# Shaping a nanobody against a bacterial DUF2325 protein

A tyrosine sits near the end of our target's chain, the only aromatic residue in a site rich in charged side chains. The target is a bacterial DUF2325 domain-containing protein, possibly just one domain of it, and our binder is a nanobody.

Here is the target: MSVVIVGGNDRMAGRYKDICSSYKCKSKVFTQMPADFENKIGKPDLVIVFTGTCSHKMLGGVKKHTEKSGTPVRHLHSSSASALKNLLSEYRS

And here is the starting nanobody: QVKLQESGGGLVQPGGSLRLSCASSVPISSLLEMGWYRQAPGKQRELVAGITRKGRTFYADSVKGRFTISRDDAKNTVFLQMNSLTTEDTAVYYCNALLMRGSRLPQYWGQGTQVTVSS

Folding the sequences together gives this model.
Amino acid sequence: MSVVIVGGNDRMAGRYKDICSSYKCKSKVFTQMPADFENKIGKPDLVIVFTGTCSHKMLGGVKKHTEKSGTPVRHLHSSSASALKNLLSEYRS
Amino acid sequence: QVKLQESGGGLVQPGGSLRLSCASSVPISSLLEMGWYRQAPGKQRELVAGITRKGRTFYADSVKGRFTISRDDAKNTVFLQMNSLTTEDTAVYYCNALLMRGSRLPQYWGQGTQVTVSS
């Protein structure tokens, strides 16, 4: 299962990738908006947005991309490690 | 193969209520998630509500507090209770399911049911 994470703290980016790996998920983490963001999202199985730490520009980019692709998007208010673990446990064990 | 059948759509006045049902051809306990999307004329399909196998629910901001998703595993059915409807809720509502197949998470769709909110 491939996951794209959008938002969160820069310091947590490596931790988010490690958490996804522990749930057998491949991940890309965007804590800041890169150039060509919409294309870099690609075609993951799931997009997770940390709404409390996501810029309006990044939210707009995710919305545009996922409305076209039909990719599921899930919002988390908290960007904590435990919030991410709890969400991923719904899809992977 | 997962087949989904929606029902309960129709015409309703603003402020009214409808309850949508989605019956599954497979036990819904075997699906990772079920939910509802909607598509208004000239707009892209958007998420309305979802419920996971473990019972976690989530909603679009535009429907929070008005819509409630629920599941009945014994009936293999997911419900969407829609209250305080406005004309902006007019759309075709699609049932959706997520099932893990190998390393992928394919989606399955119903045929849709029309909801029309007008005076």
């Amino acid at each position: 299962m491939s996951v794209v994470i959008v938002g969160g703290n820069d310091r947590m980016a490596g931790r988010y990738k490690d958490i996804c790996s522990s749930y057998k998920c491949k991940s890309k983490v965007f804590t800041q908006m890169p150039a060509d963001f919409e294309n870099k999202i690609g075609k993951p199985d799931l997009v997770i947005v940390f709404t409390g730490t996501c810029s309006h520009k990044m939210l707009g980019g995710v919305k545009k991309h996922t409305e076209k692709s039909g990719t599921p998007v899930r919002h988390l208010h908290s960007s904590s490690a435990s919030a991410l673990k709890n969400l991923l446990s719904e899809y992977r064990s | 193969q997962v087949k989904l059948q929606e029902s309960g759509g129709g015409l309703v006045q603003p402020g009214g209520s409808l309850r949508l049902s989605c019956a599954s051809s497979v036990p819904i306990s075997s699906l990772l998630e079920m939910g509802w999307y909607r598509q208004a004329p000239g707009k892209q399909r958007e998420l309305v509500a979802g419920i996971t196998r473990k019972g976690r629910t989530f909603y679009a901001d535009s429907v929070k507090g008005r819509f409630t998703i629920s599941r009945d595993d014994a009936k293999n059915t997911v419900f969407l209770q829609m209250n305080s409807l406005t004309t902006e809720d007019t759309a075709v509502y699609y049932c959706n399911a997520l099932l893990m197949r190998g390393s992928r998470l394919p989606q399955y769709w119903g045929q849709g049911t029309q909801v029309t909110v007008s005076s």

Every structure and every verdict on binding here is computed, and none is measured.

At the start, the nanobody's CDR1 loop meets that tyrosine, Tyr91, along with target Arg74. CDR2 covers target Ser89, Glu90 and Arg74, while CDR3 reaches target Met1, Asp45, Gly70 and Pro72. Each design is made from the best one so far, the incumbent, and compared with it.

## 1. R104A

We begin in CDR3, where alanine replaces Arg104, a residue that only grazes target Asp45. Predicted affinity falls, and we keep the arginine. Alanine is just as marginal a contact, so the contacts don't explain the loss, though a longer-range attraction to the aspartate may be missed.

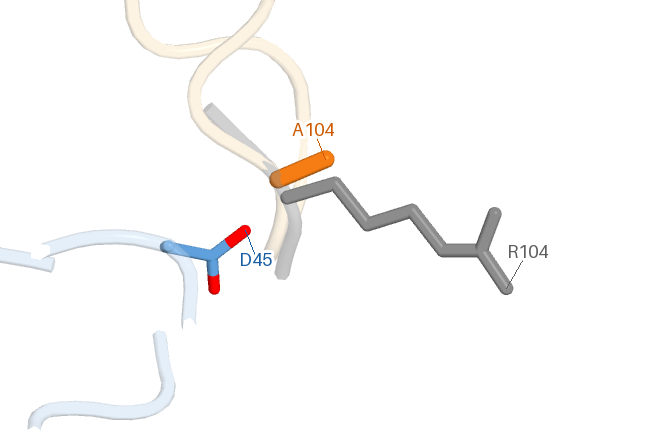
R104A beside target Asp45, with the old side chain in gray, the new one in orange and the target's residues in blue. Dashes in these pictures mark polar contacts in a single prediction; the discussion ignores those that don't recur across predictions.

## 2. L98P

Leu98 in CDR3 rests against target Pro72, and here it becomes proline. This design comes out far behind in the prediction, with no reliable placement on the target. Proline restricts the backbone and lacks an amide hydrogen, so it may distort the base of the loop as well as remove a hydrophobic contact.

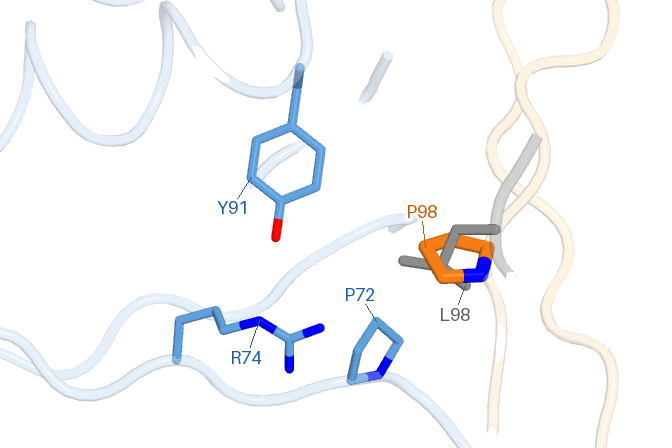
L98P with target Pro72, Arg74 and Tyr91.

## 3. M100I+S103V

Now two CDR3 residues take branched side chains. Met100 lies against target Met1, and Ser103 shares a backbone-to-backbone hydrogen bond with that same residue. The pair is expected to reduce affinity sharply and is dropped. No convincing complex emerges. Branching close to the backbone could reshape the loop, but we can't assign the blame to either substitution.

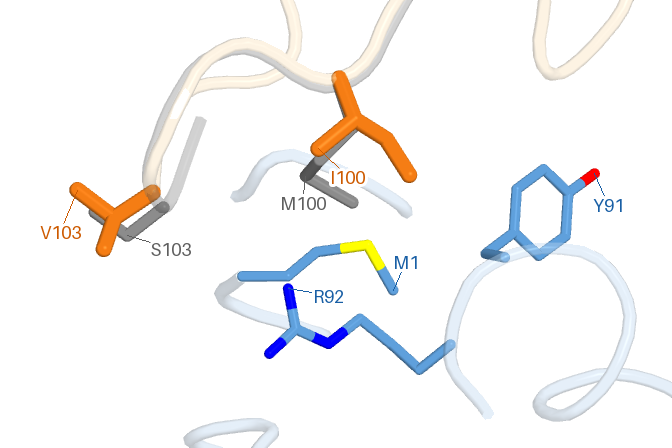
M100I+S103V laid onto the earlier design's pose, with target Met1, Tyr91 and Arg92.

## 4. K54L

In CDR2, Lys54 hydrogen-bonds to the backbone of target Ser89 and leans on Glu90. With leucine there, the nanobody is much less likely to bind, by the model, so lysine stays. The binding position becomes uncertain. Leucine offers neither a side-chain hydrogen bond nor a positive charge, and this version of the interface may depend on them.

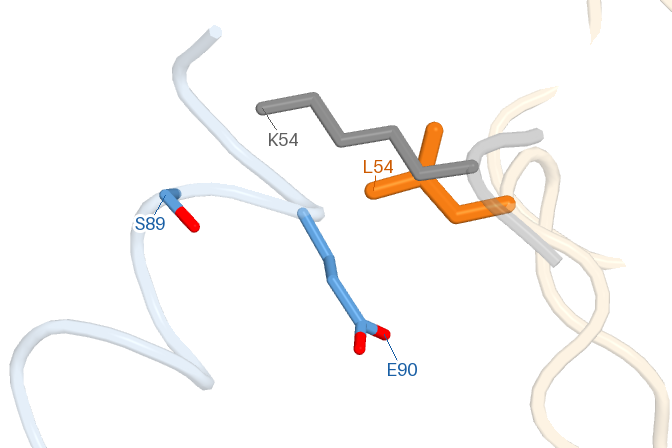
K54L beside target Ser89 and Glu90.

## 5. R104L

Back at binder Arg104, on the fringe of target Asp45, we see leucine tried. Predicted affinity falls steeply, and the starting design remains the incumbent. The model finds no dependable arrangement. With both a small and a larger nonpolar residue losing, the arginine's charge or polarity probably matters more than its slight contact suggests.

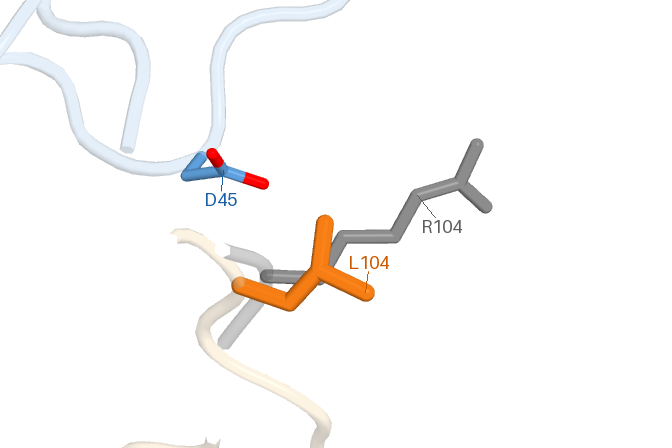
R104L next to target Asp45.

## 6. E33Q

Glu33 in CDR1 forms a salt bridge with target Arg74 and a hydrogen bond to Tyr91. Glutamine keeps its shape and removes its charge. The substitution is expected to enhance affinity, and it gives us a new incumbent.

Gln33 gives up the salt bridge, keeps the hydrogen bond and now packs against Tyr91. Elsewhere, binder Arg56 gains a salt bridge with target Glu90. A neutral amide is plausibly easier to bury beside the aromatic ring, especially with an acidic target residue in the neighborhood.

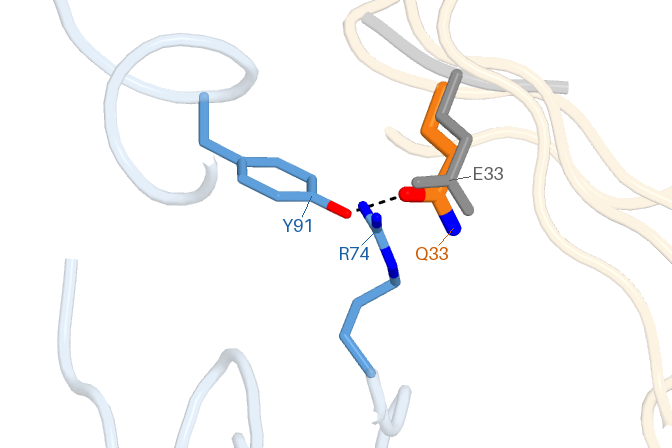
E33Q with target Arg74 and Tyr91.

## 7. Q107E

Here is the opposite exchange, in CDR3, where Gln107 hydrogen-bonds to the backbone of target Gly70 and touches Pro72. In the prediction, glutamate comes out far behind, so glutamine stays. The complex is too uncertain to read. An amide can donate a hydrogen bond to a backbone carbonyl and a carboxylate cannot, which may be the difference.

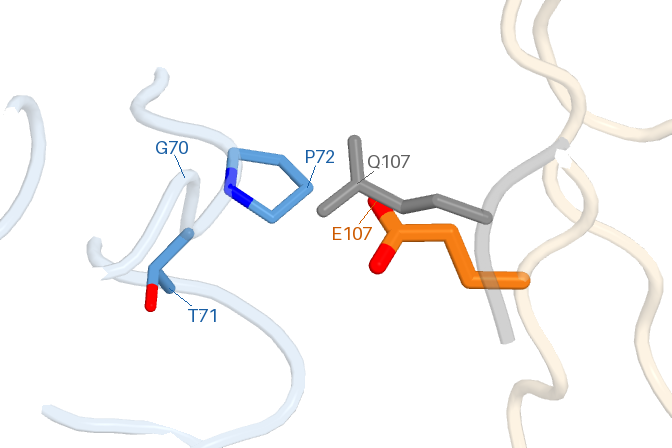
Q107E near target Gly70, Thr71 and Pro72.

## 8. R56T+M100L

This design changes two loops. Arg56 in CDR2 lies along target Glu90 and forms a salt bridge with it, while Met100 in CDR3 now contacts target Met1 and Arg92. Predicted affinity rises, and both substitutions carry forward alongside E33Q.

Thr56 hydrogen-bonds to Glu90, and Leu100 keeps the contact with Arg92. Binder Arg104 also gains a salt bridge with target Asp45. A compact polar contact in CDR2, a better-seated CDR3 or both could explain the gain, since neither substitution is tested alone.

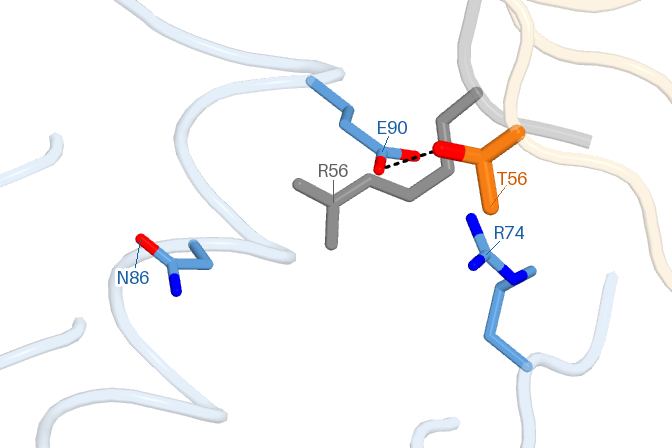
R56T with target Arg74, Asn86 and Glu90.

## 9. T56F

The binder's new Thr56, hydrogen-bonded to target Glu90, now becomes phenylalanine. By the model, binding is much less likely, and we keep threonine. The ring touches Glu90 without the hydrogen bond, and binder Leu100 loses contact with target Arg92. The carboxylate seems to prefer a polar partner, and the added bulk may shift the nanobody.

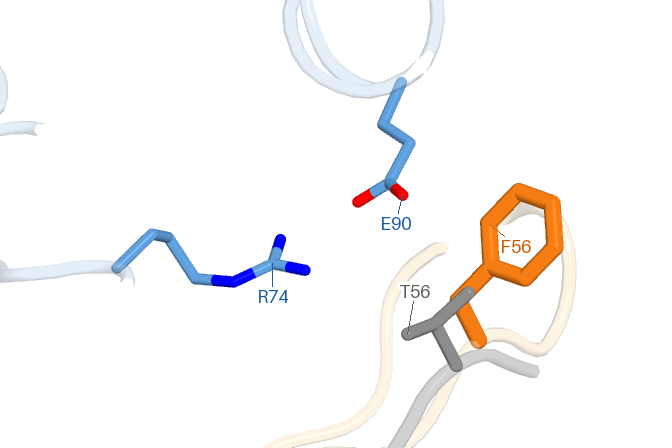
T56F beside target Arg74 and Glu90.

## 10. L32F

Leu32 in CDR1 sits against target Tyr91, and phenylalanine puts a second ring there. Predicted affinity drops a long way, leaving the incumbent in place. Phe32 still meets the tyrosine, but binder Leu100 comes away from target Arg92. Perhaps the larger side chain fits only at the expense of the neighboring loop.

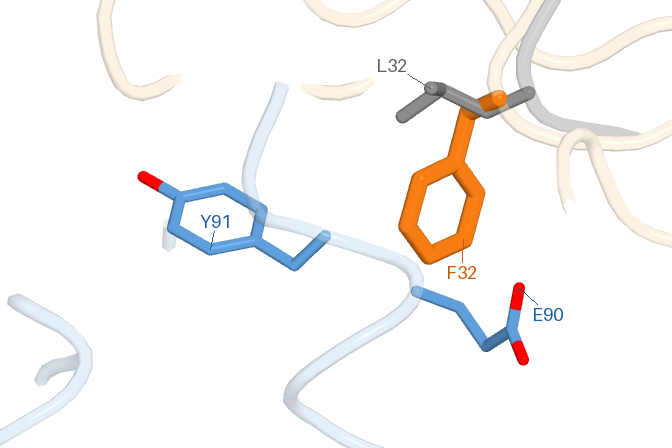
L32F with target Glu90 and Tyr91.

## 11. K54L+L100Y

Binder Lys54, which now hydrogen-bonds to both backbone and side chain of target Ser89 and touches Glu90, becomes leucine. Binder Leu100, against target Arg92, becomes tyrosine. Predicted affinity is essentially unchanged, and neither substitution is kept.

Leu54 retains only the Glu90 contact. Tyr100 reaches target Met1, Tyr91 and Ser93 and hydrogen-bonds to the Tyr91 backbone, while binder Arg53 gains a bond to the backbone of target Arg92. These gains may offset the loss of lysine, although K54L alone was tested on an earlier incumbent.

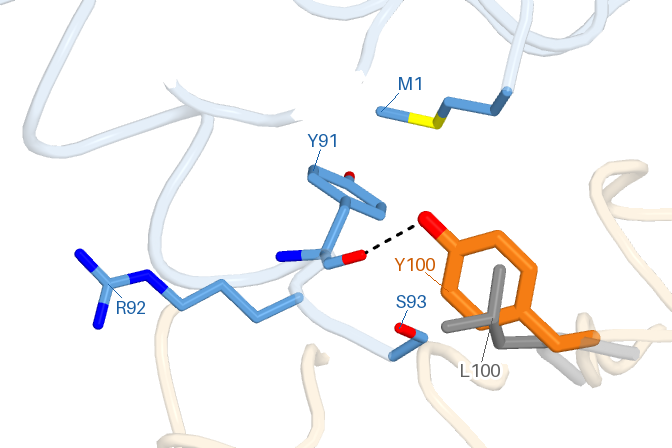
L100Y among target Met1, Tyr91, Arg92 and Ser93.

## 12. Q33D

Binder Gln33 both hydrogen-bonds to target Tyr91 and presses against it. Aspartate is shorter and negatively charged. It is expected to reduce affinity greatly, so glutamine stays.

Asp33 keeps both interactions with Tyr91 and adds a salt bridge to target Arg74, but binder Lys54 loses its bond to the backbone of target Ser89. Burying the charge, or drawing the loop in to reach, may cost more than the salt bridge returns.

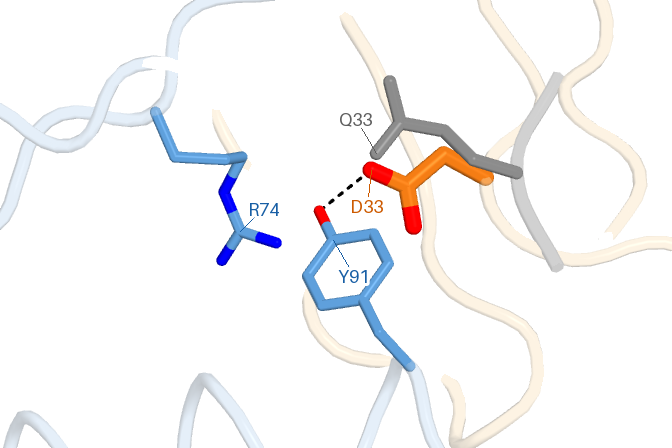
Q33D with target Arg74 and Tyr91.

## 13. F58Y+L98V

Binder Phe58, lying against target Arg74, gains a hydroxyl, and binder Leu98, on target Pro72, shrinks to valine. The pair lands far behind in the prediction and is set aside. There is no trustworthy pose to inspect. The hydroxyl might crowd the surface, or valine might fall short of the proline; we can't separate the two.

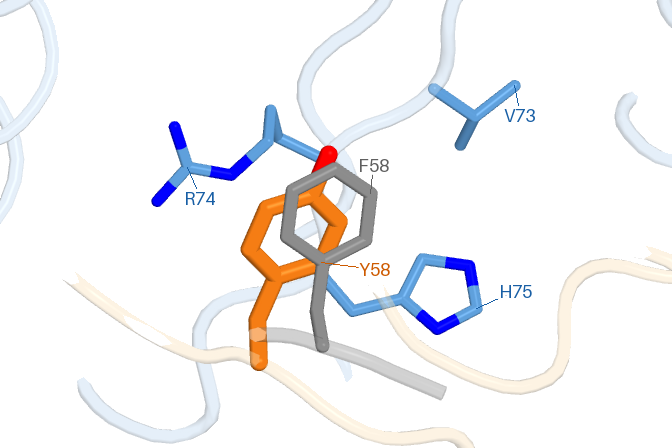
F58Y near target Val73, Arg74 and His75.

## 14. K54D

Now we reverse the charge at binder Lys54, which bonds to target Ser89 and rests on Glu90. The model makes this design far less likely to bind, and the incumbent holds. The nanobody has no clear placement. A short acid would probably lose the bonds to Ser89 and be repelled by Glu90.

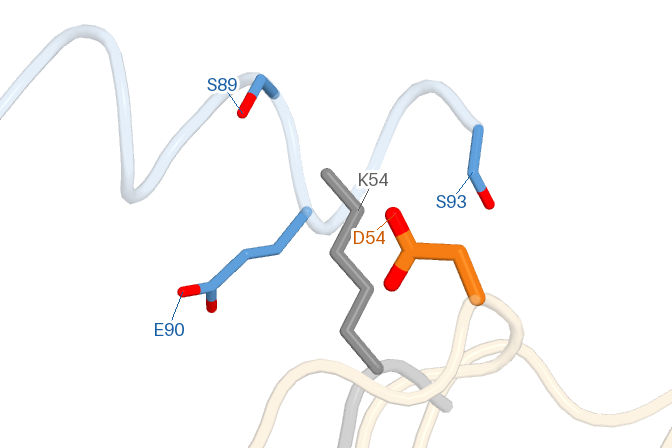
K54D with target Ser89, Glu90 and Ser93.

## 15. T52Y

Thr52 in CDR2 is tucked against target Glu90, and tyrosine makes it much larger. Predicted affinity falls heavily, so threonine remains.

Tyr52 touches both Glu90 and Tyr91, but over in CDR3, Arg104 loses its salt bridge to target Asp45. Binder Leu105 also loses its backbone bond to Asp45 and its contact with target Met1. The ring may act as a wedge, lifting another part of the interface.

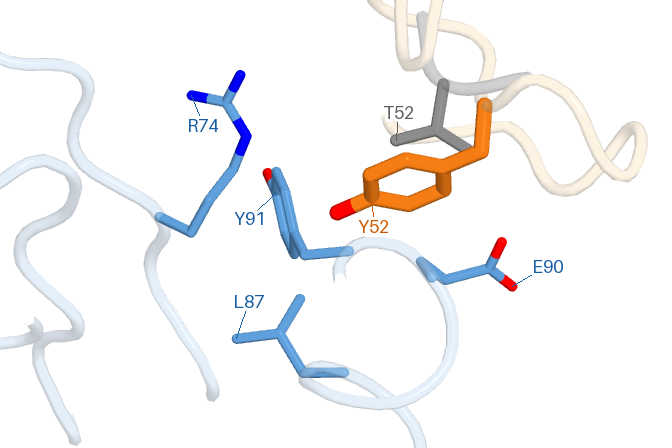
T52Y among target Arg74, Leu87, Glu90 and Tyr91.

## 16. F58D

Binder Phe58 lays its ring against target Arg74, and aspartate offers that arginine an opposite charge. We see a large fall in predicted affinity and keep the ring. The model cannot place this variant with confidence. Arg74 seems better served here by a broad packing surface than by a small acid.

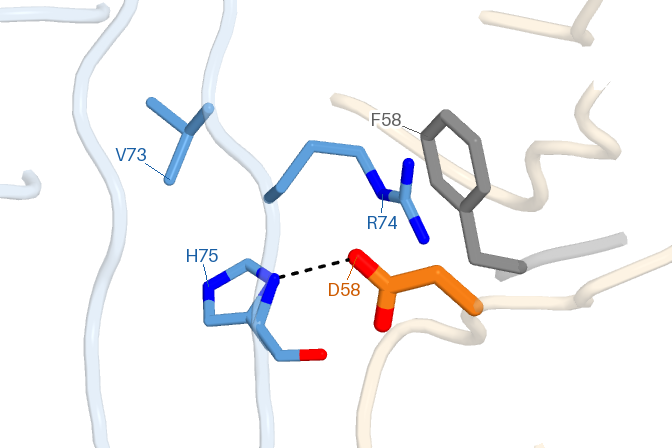
F58D beside target Val73, Arg74 and His75.

## 17. Q33E

This substitution returns binder Gln33, with its hydrogen bond and packing to target Tyr91, to the original glutamate. The reversal comes out far behind in the prediction and is discarded. It yields no settled pose, although the starting design had one with glutamate. Both acids now trail glutamine, suggesting that negative charge itself is unwelcome here.

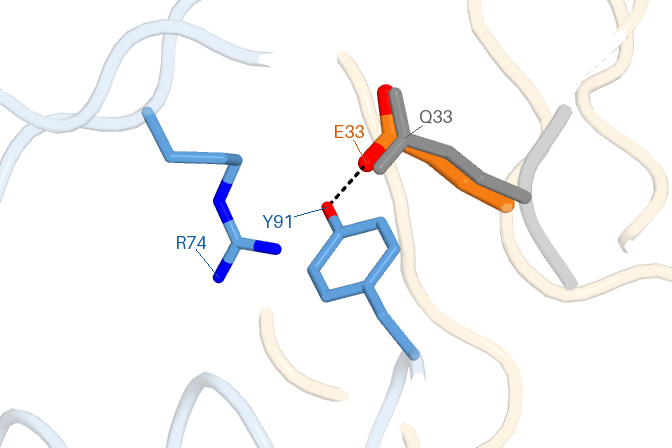
Q33E with target Arg74 and Tyr91.

## 18. L32N

Binder Leu32 makes a nonpolar contact with target Tyr91. Asparagine is similar in size but polar. The nanobody becomes more likely to bind, by the model, and this design takes over as incumbent.

Asn32 still lies against the tyrosine and adds hydrogen bonds to the backbones of target Glu90 and Tyr91. Binder Leu105 now reaches Tyr91 too, although binder Lys54 loses its bond to the backbone of target Ser89. The amide probably satisfies backbone groups left exposed at the end of the target's helix, which neither leucine nor phenylalanine can do.

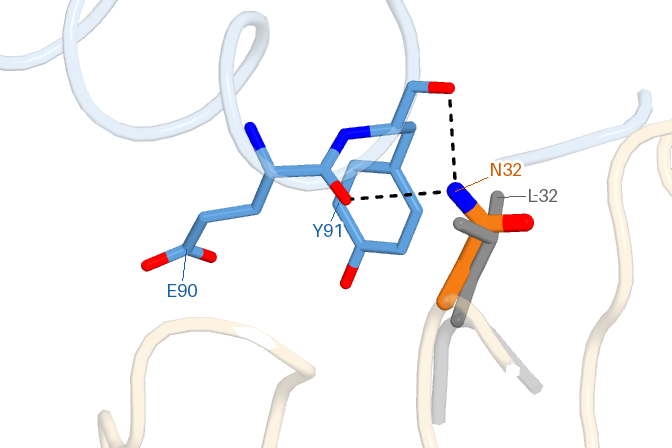
L32N beside target Glu90 and Tyr91.

## 19. T52S+F58L

Two CDR2 residues get smaller: Thr52, against target Glu90, and Phe58, against target Arg74. Together the substitutions are expected to reduce affinity severely, and neither is kept.

Ser52 hydrogen-bonds to Glu90 and Leu58 still touches Arg74, but binder Gln33 no longer packs against target Tyr91. Smaller side chains may support this patch less well, though either substitution could be responsible.

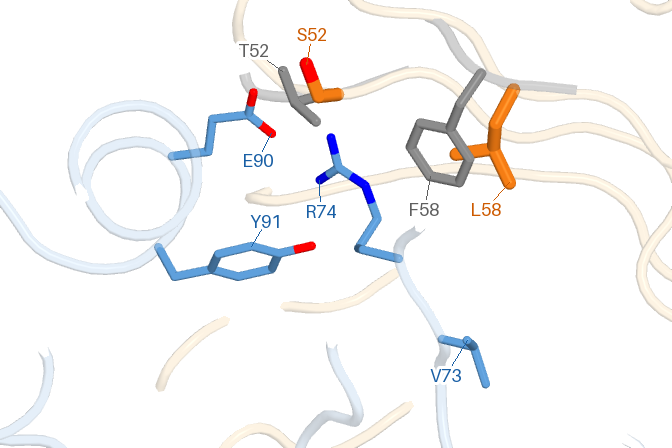
T52S+F58L with target Val73, Arg74, Glu90 and Tyr91.

## What this target wants from a binder

Our best design is number 18, carrying L32N+E33Q+R56T+M100L. It comes out far ahead of the start in the prediction, and its interface is modelled with confidence.

Here is its sequence: QVKLQESGGGLVQPGGSLRLSCASSVPISSLNQMGWYRQAPGKQRELVAGITRKGTTFYADSVKGRFTISRDDAKNTVFLQMNSLTTEDTAVYYCNALLLRGSRLPQYWGQGTQVTVSS

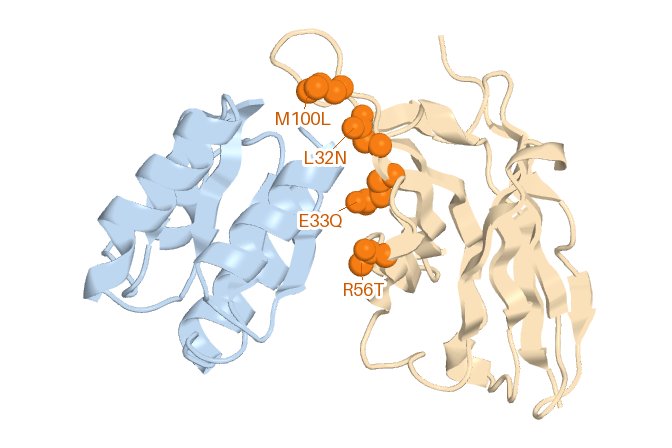
The whole final complex, with the target in pale blue, the binder in pale orange and the side chains that differ from the start as orange spheres.

The predictions favor neutral amides around target Tyr91: asparagine at binder position 32 to bond with the target's backbone, and glutamine at 33 to meet the tyrosine itself. Around target Ser89 and Glu90, they favor compact threonines at binder positions 52 and 56, and lysine at 54, where leucine breaks even only alongside L100Y. Binder Phe58 remains the preferred partner for target Arg74, though only aspartate is tested alone in its place.

In CDR3, the favored design sets Leu98 on target Pro72 and Leu100 on target Arg92. It keeps a positive Arg104 by target Asp45 and a neutral Gln107 by target Gly70, while the backbones of binder Ser103 and Leu105 bond to target Met1 and Asp45, respectively.

The predictions argue against acids at binder positions 33, 54, 58 and 107, aromatic rings at 32, 52 and 56, proline at 98, and nonpolar replacements at 104. Above all, they favor side chains that fit without disturbing the other loops, even over ones that add a salt bridge or a larger local contact.